# Side-chain swaps in an antibody Fv against the copper chaperone CopZ

The starting design was an antibody Fv set against a helix and a neighbouring strand of CopZ, a copper chaperone from Gammaproteobacteria. All structures and binding outcomes here were computed, with no affinity measurements behind them.

Target: MSSLQFNVQQMTCNNCVKHVTEALMAVAGVTDVQVSLEDSKVTVAGSADSAALISALDAAGYPAAAAGAHAGHTTCCGGCS

Starting design: VH: QVQLVQSGAEVKKPGSSVKVSCKASGGSFGGHIISWVRQAPGQGLEWMGWIHPVFGLPNYAQKFQGRVIITADESSNTAYMELNSLKSEDTAVYYCAKYELILENGGRYTPVLVMDIWGQGTMVTVSS VL: DIVLTQTPLSLPVSLGDQASISCRSSQSLVNSSGNNYLHWYLQKPGQSPKLLIYKASDRFSGVPDRFSGSGSGTDFTLKISRVEAEDLGVYFCSQLLSNSILTFGAGTKLELK

The two are predicted to dock like this:
């Protein structure tokens, strides 16, 4: 069993938590979901891949990205991308 | 107050298909997961699959993968289970059940899914 | 798949008896929050199943307190302190630790001697 963590936008109330949980639980391979409303994060256990989980959340109205993306150097400002 | 009302009994020949409906009455599905469970005469309960009527694709038990199609129409508060390539061993009562999602909050929200409301059952008999 | 083994499969009783039904899981049913995702249903003759107990020990709304559930991990028990006629039927344990895989025990038929 592995788990994946996501930052989830627009999750602001208990009904949002319910909807997010339901959307993630509908994805094949998900075995558990934990939601931190305070941190705007979800943790998903199981074998479902990250892309499927992000897609399910987006389709439910909750844009999400994998947590812990690394920025290993200074971002370019002022005319670079 | 919500009741699940299923379509009537059906008699089918081997090789044909059956589609059973499950309609919410006295309210809506409310976005809740709908599960399908069958029970052959004198036998126990066998889970077939489930669907979230708004958010998700259906999820099927391995035994039924490729033969079962579960769909839902949120606007009509109706879910459907279609079973193809029927065999005599598919003779059973078919139930729909609504899941209730109970969110436990001990610092983090954790789901508990239970089937709190069941339809009355639909007898499907497969005989030649 | 998680296998649930119920014992006994048939439990003959007299009204007023205590009854005890066991459910054993092939895997631990404790989730990440420490809860046991084991549930009990009763199917009375000619009826749909009805939820009795969830999370191993919590009684569902309207369930009499003569029903109690206990256990943790892999071993679970449903007890009826004084069997009444309305309690007769088949009791199923069920697990949904993963939303993708729901399983039932084979059932325990509570019936009059």

Residues are numbered sequentially along each chain, and those without a heavy-chain or light-chain label belong to the target.

Heavy-chain Trp50, His52 and Phe55 of CDR-H2 lay around the helix end, near Ala26. In CDR-H3, heavy-chain Leu101, Leu103, Pro111 and Leu113 covered the helix from Lys18 to Met25, while heavy-chain Tyr109 reached Asn14 and Val17 and paired backbones with Val35. The light-chain loops met Met25 and the stretch from Gly29 to Gln34. This design served as the first lead.

## 1. Light-chain position 32

The model suggested that light-chain p.Ser32Gln left affinity about where it was. Serine in this CDR-L1 position had hydrogen-bonded to Asp32 and Gln34, whereas the longer glutamine only grazed Asp32 and Ala45. Those bonds therefore seemed dispensable, but the swap offered no advantage and was dropped.

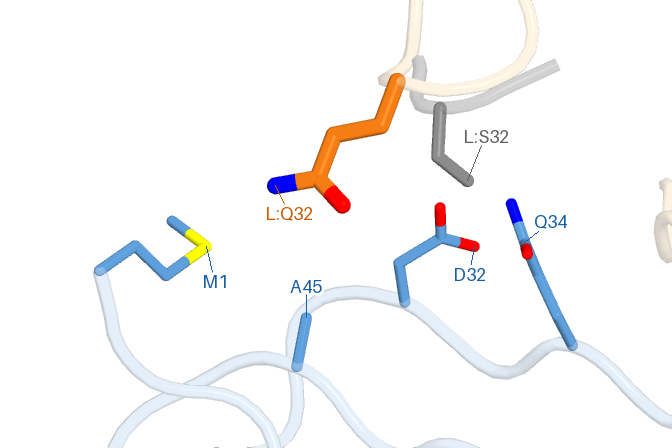
Light-chain p.Ser32Gln near Asp32, Gln34 and Ala45, with the old side chain gray, the new one orange and target residues blue. Dashes in these pictures mark polar contacts in a single prediction; the description keeps to bonds found in a majority of the models.

## 2. Heavy-chain 109, light-chain 32 and 100

This variant combined heavy-chain p.Tyr109Trp with light-chain p.Ser32Lys and p.Ser100Met, and its predicted hold was looser. All the replaced side chains had made hydrogen bonds, light-chain Ser100 to the Gly29 backbone. The variant could not be placed reliably on the target, and no single swap could be blamed.

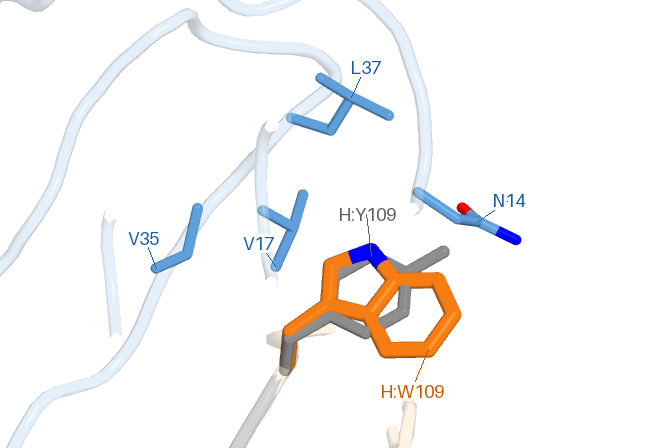
Heavy-chain p.Tyr109Trp beside Asn14, Val17 and Val35.

## 3. Heavy-chain position 59

Introducing heavy-chain p.Asn59Met impaired predicted binding. The CDR-H2 asparagine had only brushed Ala28, and the methionine variant had no dependable docked structure. So faint a contact did not explain the loss.

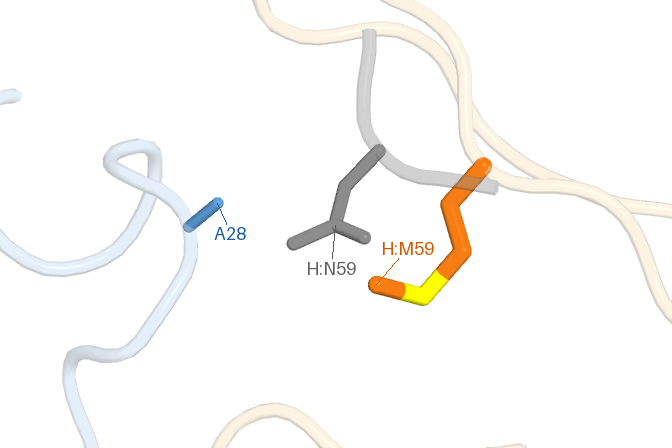
Heavy-chain p.Asn59Met beside Ala28.

## 4. Heavy-chain 101, 110 and 113

The model suggested that heavy-chain p.Leu101Ile, p.Thr110Ser and p.Leu113Tyr together lowered affinity. Heavy-chain Leu101 had rested on Lys18, Thr21 and Glu22, and heavy-chain Leu113 on Met25; the threonine had skimmed the strand. Altered branching or added bulk may have spoiled the fit to the helix, although the variant's position was too uncertain to tell.

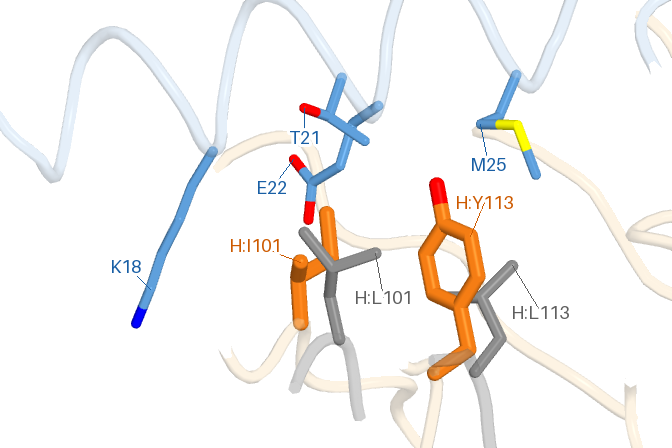
Heavy-chain p.Leu101Ile and p.Leu113Tyr with Lys18, Thr21, Glu22 and Met25.

## 5. Heavy-chain 31, 52 and 103

The swaps were heavy-chain p.Gly31Lys, p.His52Lys and p.Leu103Tyr, and the computed grip loosened. The glycine had lain close to Glu22, the histidine against Glu22 and Ala26, and the leucine against Lys18. Lysines near a glutamate might seem attractive, but no trustworthy binding arrangement emerged from this combination.

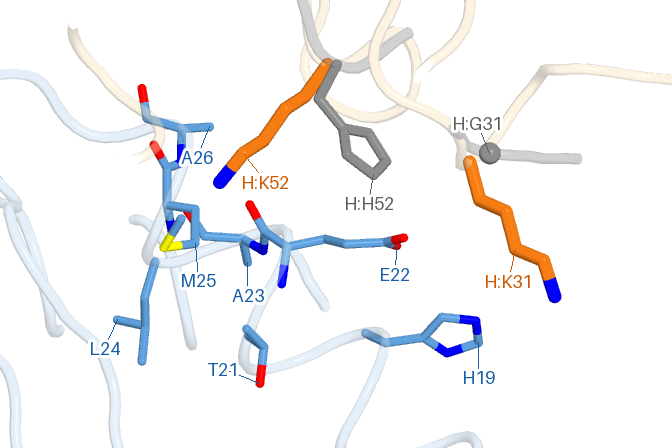
Heavy-chain p.His52Lys and p.Gly31Lys near Glu22 and Ala26, with the variant laid onto the earlier design's pose.

## 6. Heavy-chain position 52

Heavy-chain p.His52Tyr had little effect on predicted binding. The new ring kept the Ala26 contact and exchanged Glu22 for Ala23. Heavy-chain Ile33 and Phe55 also settled on Ala26, the latter leaving Ala60, and light-chain Ser33 gained a backbone hydrogen bond to Asp32. Either ring apparently suited the helix end, and histidine stayed.

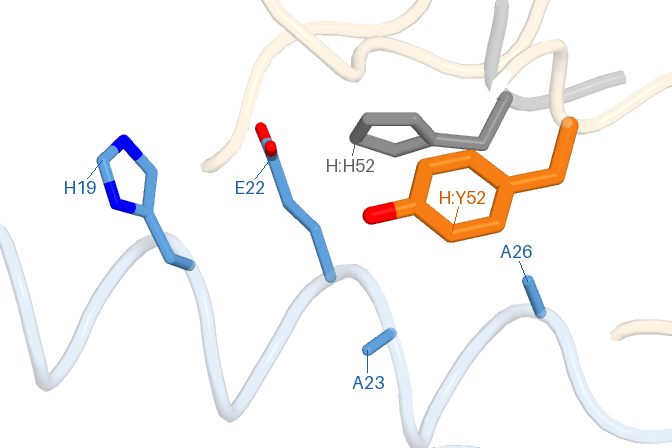
Heavy-chain p.His52Tyr with Glu22, Ala23 and Ala26.

## 7. Heavy-chain 108 and 113, light-chain 99

With heavy-chain p.Arg108Asn and p.Leu113Pro plus light-chain p.Asn99Ser, modelled affinity remained about the same. The arginine had barely reached the strand, while the leucine and asparagine had both contacted Met25. No reliable placement was found, making this weak evidence of tolerance, and the current lead stood.

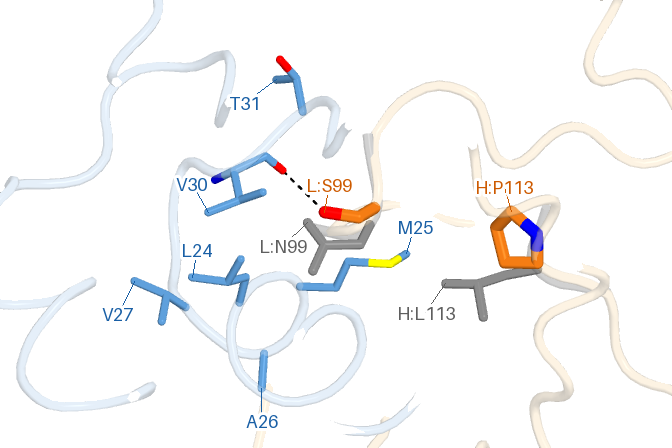
Light-chain p.Asn99Ser and heavy-chain p.Leu113Pro around Met25, Val30 and Thr31.

## 8. Heavy-chain 31, 57 and 108

This variant carried heavy-chain p.Gly31Ser, p.Leu57Ile and p.Arg108Asn, and its predicted hold was neither clearly tighter nor looser. Serine added a hydrogen bond to Glu22, asparagine lay against Ser36, and isoleucine grazed Ala26 as leucine had. Extra contacts thus brought no evident benefit, and the swaps were discarded.

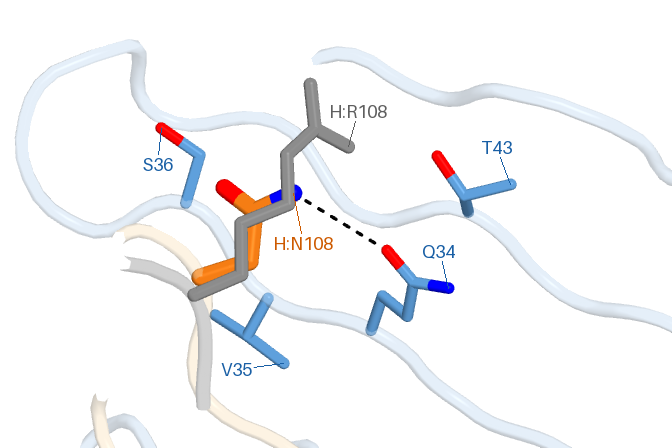
Heavy-chain p.Arg108Asn with Gln34, Val35 and Ser36.

## 9. Heavy-chain position 59

When introduced alone, heavy-chain p.Asn59Lys weakened computed binding. Like methionine, lysine left the complex poorly defined. Both are longer than asparagine, so this position beside Ala28 may have disfavored long side chains, charged or not.

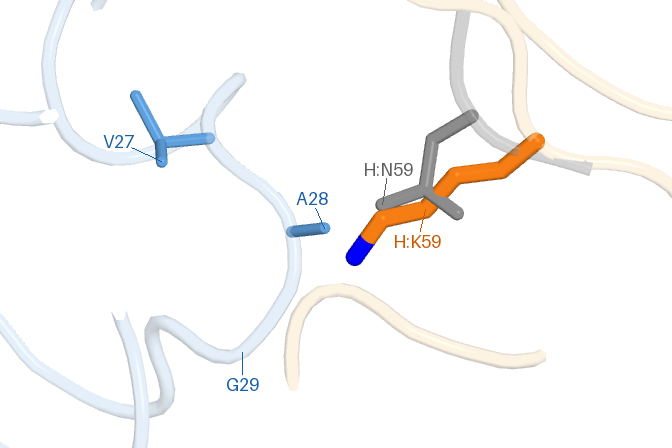
Heavy-chain p.Asn59Lys near Val27, Ala28 and Gly29.

## 10. Heavy-chain 108, light-chain 37 and 98

The model suggested that heavy-chain p.Arg108Val with light-chain p.Tyr37Val and p.Ser98Asp raised affinity greatly, and this variant became the current lead. Heavy-chain Val108 sat against Ser36, light-chain Asp98 touched Thr31 as serine had, and light-chain position 37 made no stable target contact before or after. Elsewhere, heavy-chain Ile33 met Ala26, and light-chain Asn31 and Ser33 engaged Asp32.

Valine favors extended backbones and may have steadied CDR-H3 beside the strand. However, similar contacts had appeared in variants 6 and 8 without benefit, and no individual swap could be credited.

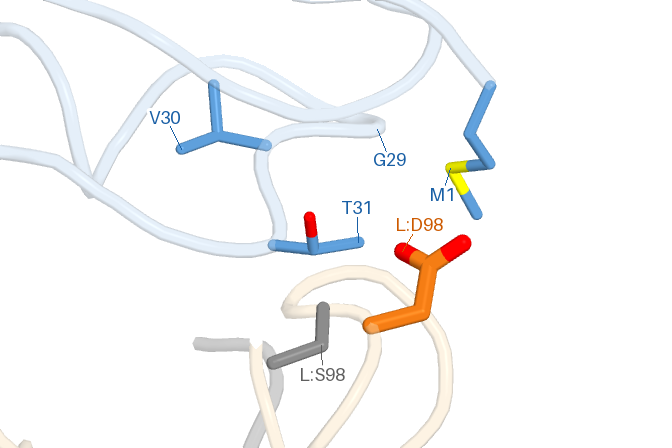
Light-chain p.Ser98Asp near Gly29, Val30 and Thr31.

## 11. Heavy-chain position 33

The next swap, heavy-chain p.Ile33Lys in CDR-H1, tightened the predicted hold and was carried forward. Isoleucine had rested on Ala26, while lysine only brushed Met25. Heavy-chain Phe55 moved from Ala23 and Ala60 to Ala26, heavy-chain Leu103 reached Val17, and heavy-chain Leu101 left Lys18. Light-chain Ser33 also met Gln34. With no salt bridge from the lysine to the target, the gain may have come from its neighbours resettling.

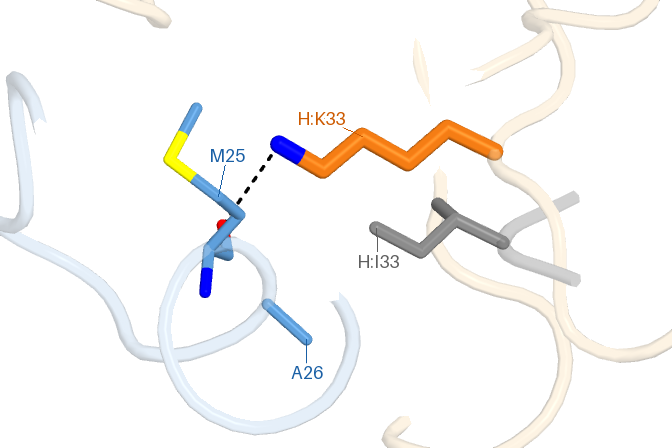
Heavy-chain p.Ile33Lys beside Met25 and Ala26.

## 12. Heavy-chain 101 and 113, light-chain 33

Together, heavy-chain p.Leu101Ala and p.Leu113Ile and light-chain p.Ser33Lys severely impaired predicted binding. The leucines had covered Thr21, Glu22 and Met25, and the serine had hydrogen-bonded to Asp32 through both backbone and side chain. The variant lacked a credible docking position. Disturbing helix and strand contacts at once probably cost too much, though the contributions could not be separated.

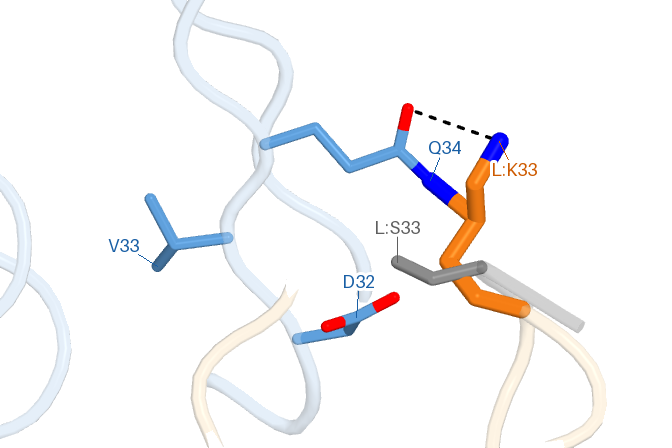
Light-chain p.Ser33Lys with Asp32, Val33 and Gln34.

## 13. Light-chain position 98

The model suggested that light-chain p.Asp98Asn left affinity essentially unchanged. In the current lead, this CDR-L3 aspartate only skimmed Val30 and Thr31; asparagine lay more fully against Thr31. The negative charge appeared unnecessary, but aspartate was retained.

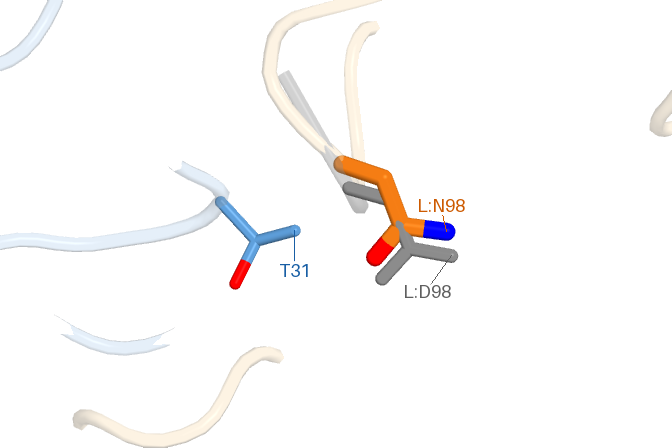
Light-chain p.Asp98Asn beside Thr31.

## 14. Light-chain position 99

The swap was light-chain p.Asn99Gly, and the modelled hold slackened. Asparagine had hydrogen-bonded to the Met25 and Val30 backbones while leaning on Met25 and Thr31. Glycine, lacking a side chain, kept only glancing contacts. Heavy-chain Pro111 also left Met25, although heavy-chain Tyr109 gained packing on Val35. A small polar group able to bond to exposed backbone seemed useful here, consistent with the uncertain tolerance of serine in variant 7.

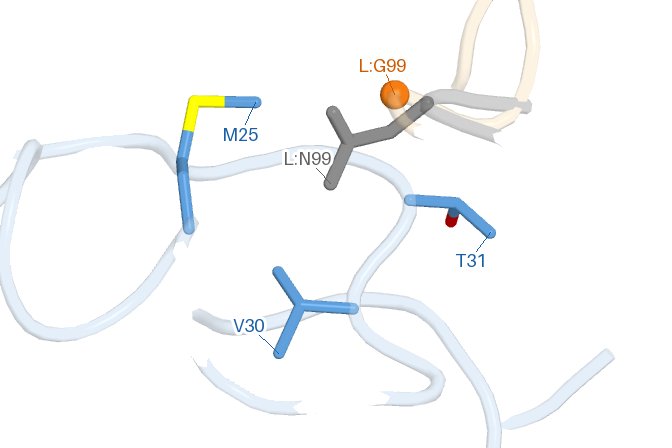
Light-chain p.Asn99Gly with Met25, Val30 and Thr31.

## 15. Heavy-chain position 101

On its own, heavy-chain p.Leu101Asp sharply impaired computed binding. Leucine had covered Thr21 and Glu22, and the variant could not be docked with confidence. Aspartate presumably both removed nonpolar surface and brought a repelling charge toward Glu22. Isoleucine and alanine here had also accompanied losses, though alongside other swaps.

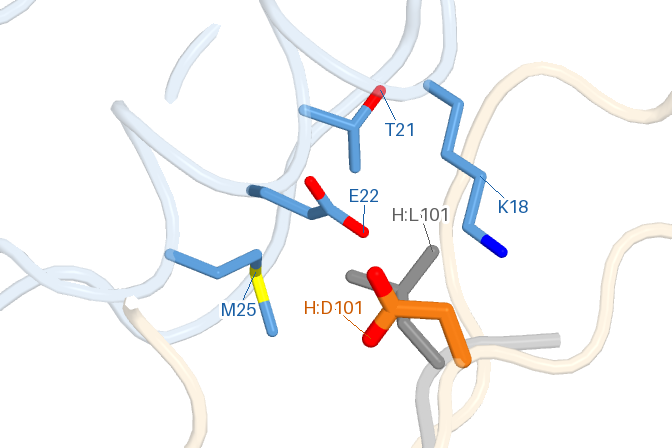
Heavy-chain p.Leu101Asp near Lys18, Thr21 and Glu22, with the variant laid onto the earlier design's pose.

## 16. Heavy-chain position 109

The model suggested that heavy-chain p.Tyr109Gln lowered affinity. Glutamine preserved the Val17 contact and backbone pairing with Val35 but lost the hydrogen bond to Asn14. Heavy-chain Leu103 withdrew from Val17 and Thr21, and heavy-chain Pro111 from Met25, while heavy-chain Thr110 gained Gln34. The aromatic ring may have helped seat the whole loop.

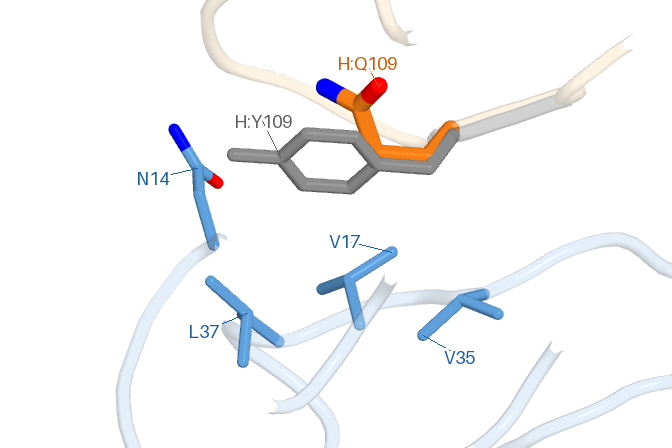
Heavy-chain p.Tyr109Gln with Asn14, Val17 and Val35.

## 17. Heavy-chain position 109

Here heavy-chain p.Tyr109Trp was made alone; the predicted hold tightened, and the swap was kept. Tryptophan also gave up the Asn14 hydrogen bond, but it packed against Asn14, Val17 and Val35 and maintained the backbone pairing. Broad ring contact therefore seemed to matter more than that bond. The loss in variant 2 probably reflected its accompanying swaps or the different background.

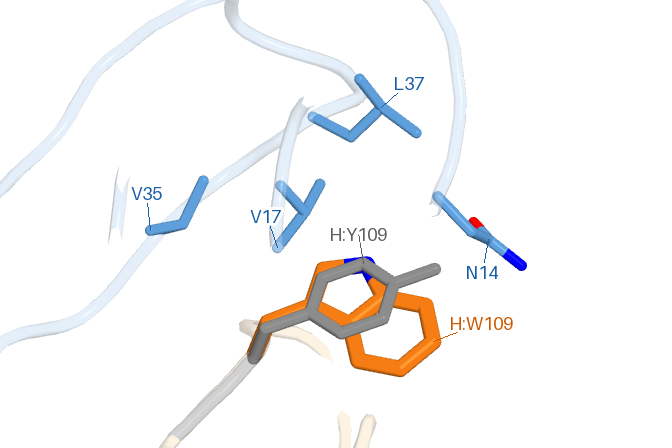
Heavy-chain p.Tyr109Trp with Asn14, Val17 and Val35.

## The final design and the target's preferences

Variant 17 was the best overall, with a confidently modelled interface and predicted binding far stronger than at the start. It carried heavy-chain p.Ile33Lys, p.Arg108Val and p.Tyr109Trp with light-chain p.Tyr37Val and p.Ser98Asp.

Final design: VH: QVQLVQSGAEVKKPGSSVKVSCKASGGSFGGHKISWVRQAPGQGLEWMGWIHPVFGLPNYAQKFQGRVIITADESSNTAYMELNSLKSEDTAVYYCAKYELILENGGVWTPVLVMDIWGQGTMVTVSS VL: DIVLTQTPLSLPVSLGDQASISCRSSQSLVNSSGNNVLHWYLQKPGQSPKLLIYKASDRFSGVPDRFSGSGSGTDFTLKISRVEAEDLGVYFCSQLLDNSILTFGAGTKLELK

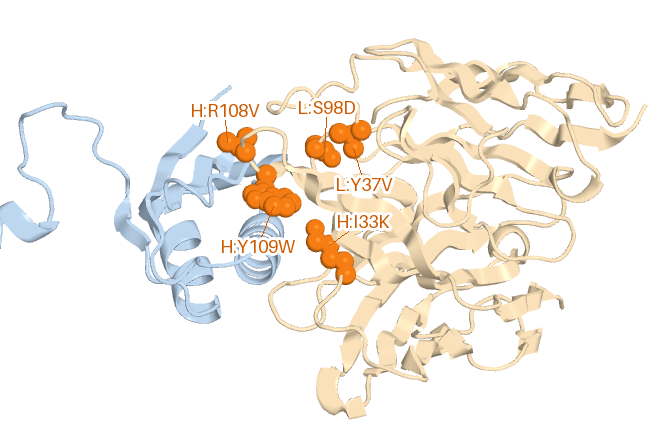
The final complex, with the target pale blue, the binder pale orange and side chains that differ from the start as orange spheres.

The predictions favored nonpolar cover along the helix, from heavy-chain Leu101 on Thr21 and Glu22, with heavy-chain Leu103, Pro111 and Leu113 spanning Val17 to Met25. They also favored a large aromatic at heavy-chain 109, between Asn14, Val17 and Val35, with its backbone paired to the strand. Either histidine or tyrosine served at heavy-chain 52 beside Ala26, and lysine was preferred to isoleucine at heavy-chain 33.

Small polar side chains suited the edge of the site, with light-chain Asn99 bonding to the Met25 and Val30 backbones and light-chain Ser33 to Asp32. Heavy-chain Glu100 formed a salt bridge with Lys18, though its contribution was never tested. Heavy-chain Val108 and light-chain Val37 and Asp98 earned support only as a set.

The predictions argued against aspartate at heavy-chain 101, glutamine at heavy-chain 109, glycine at light-chain 99, and long side chains such as methionine or lysine at heavy-chain 59.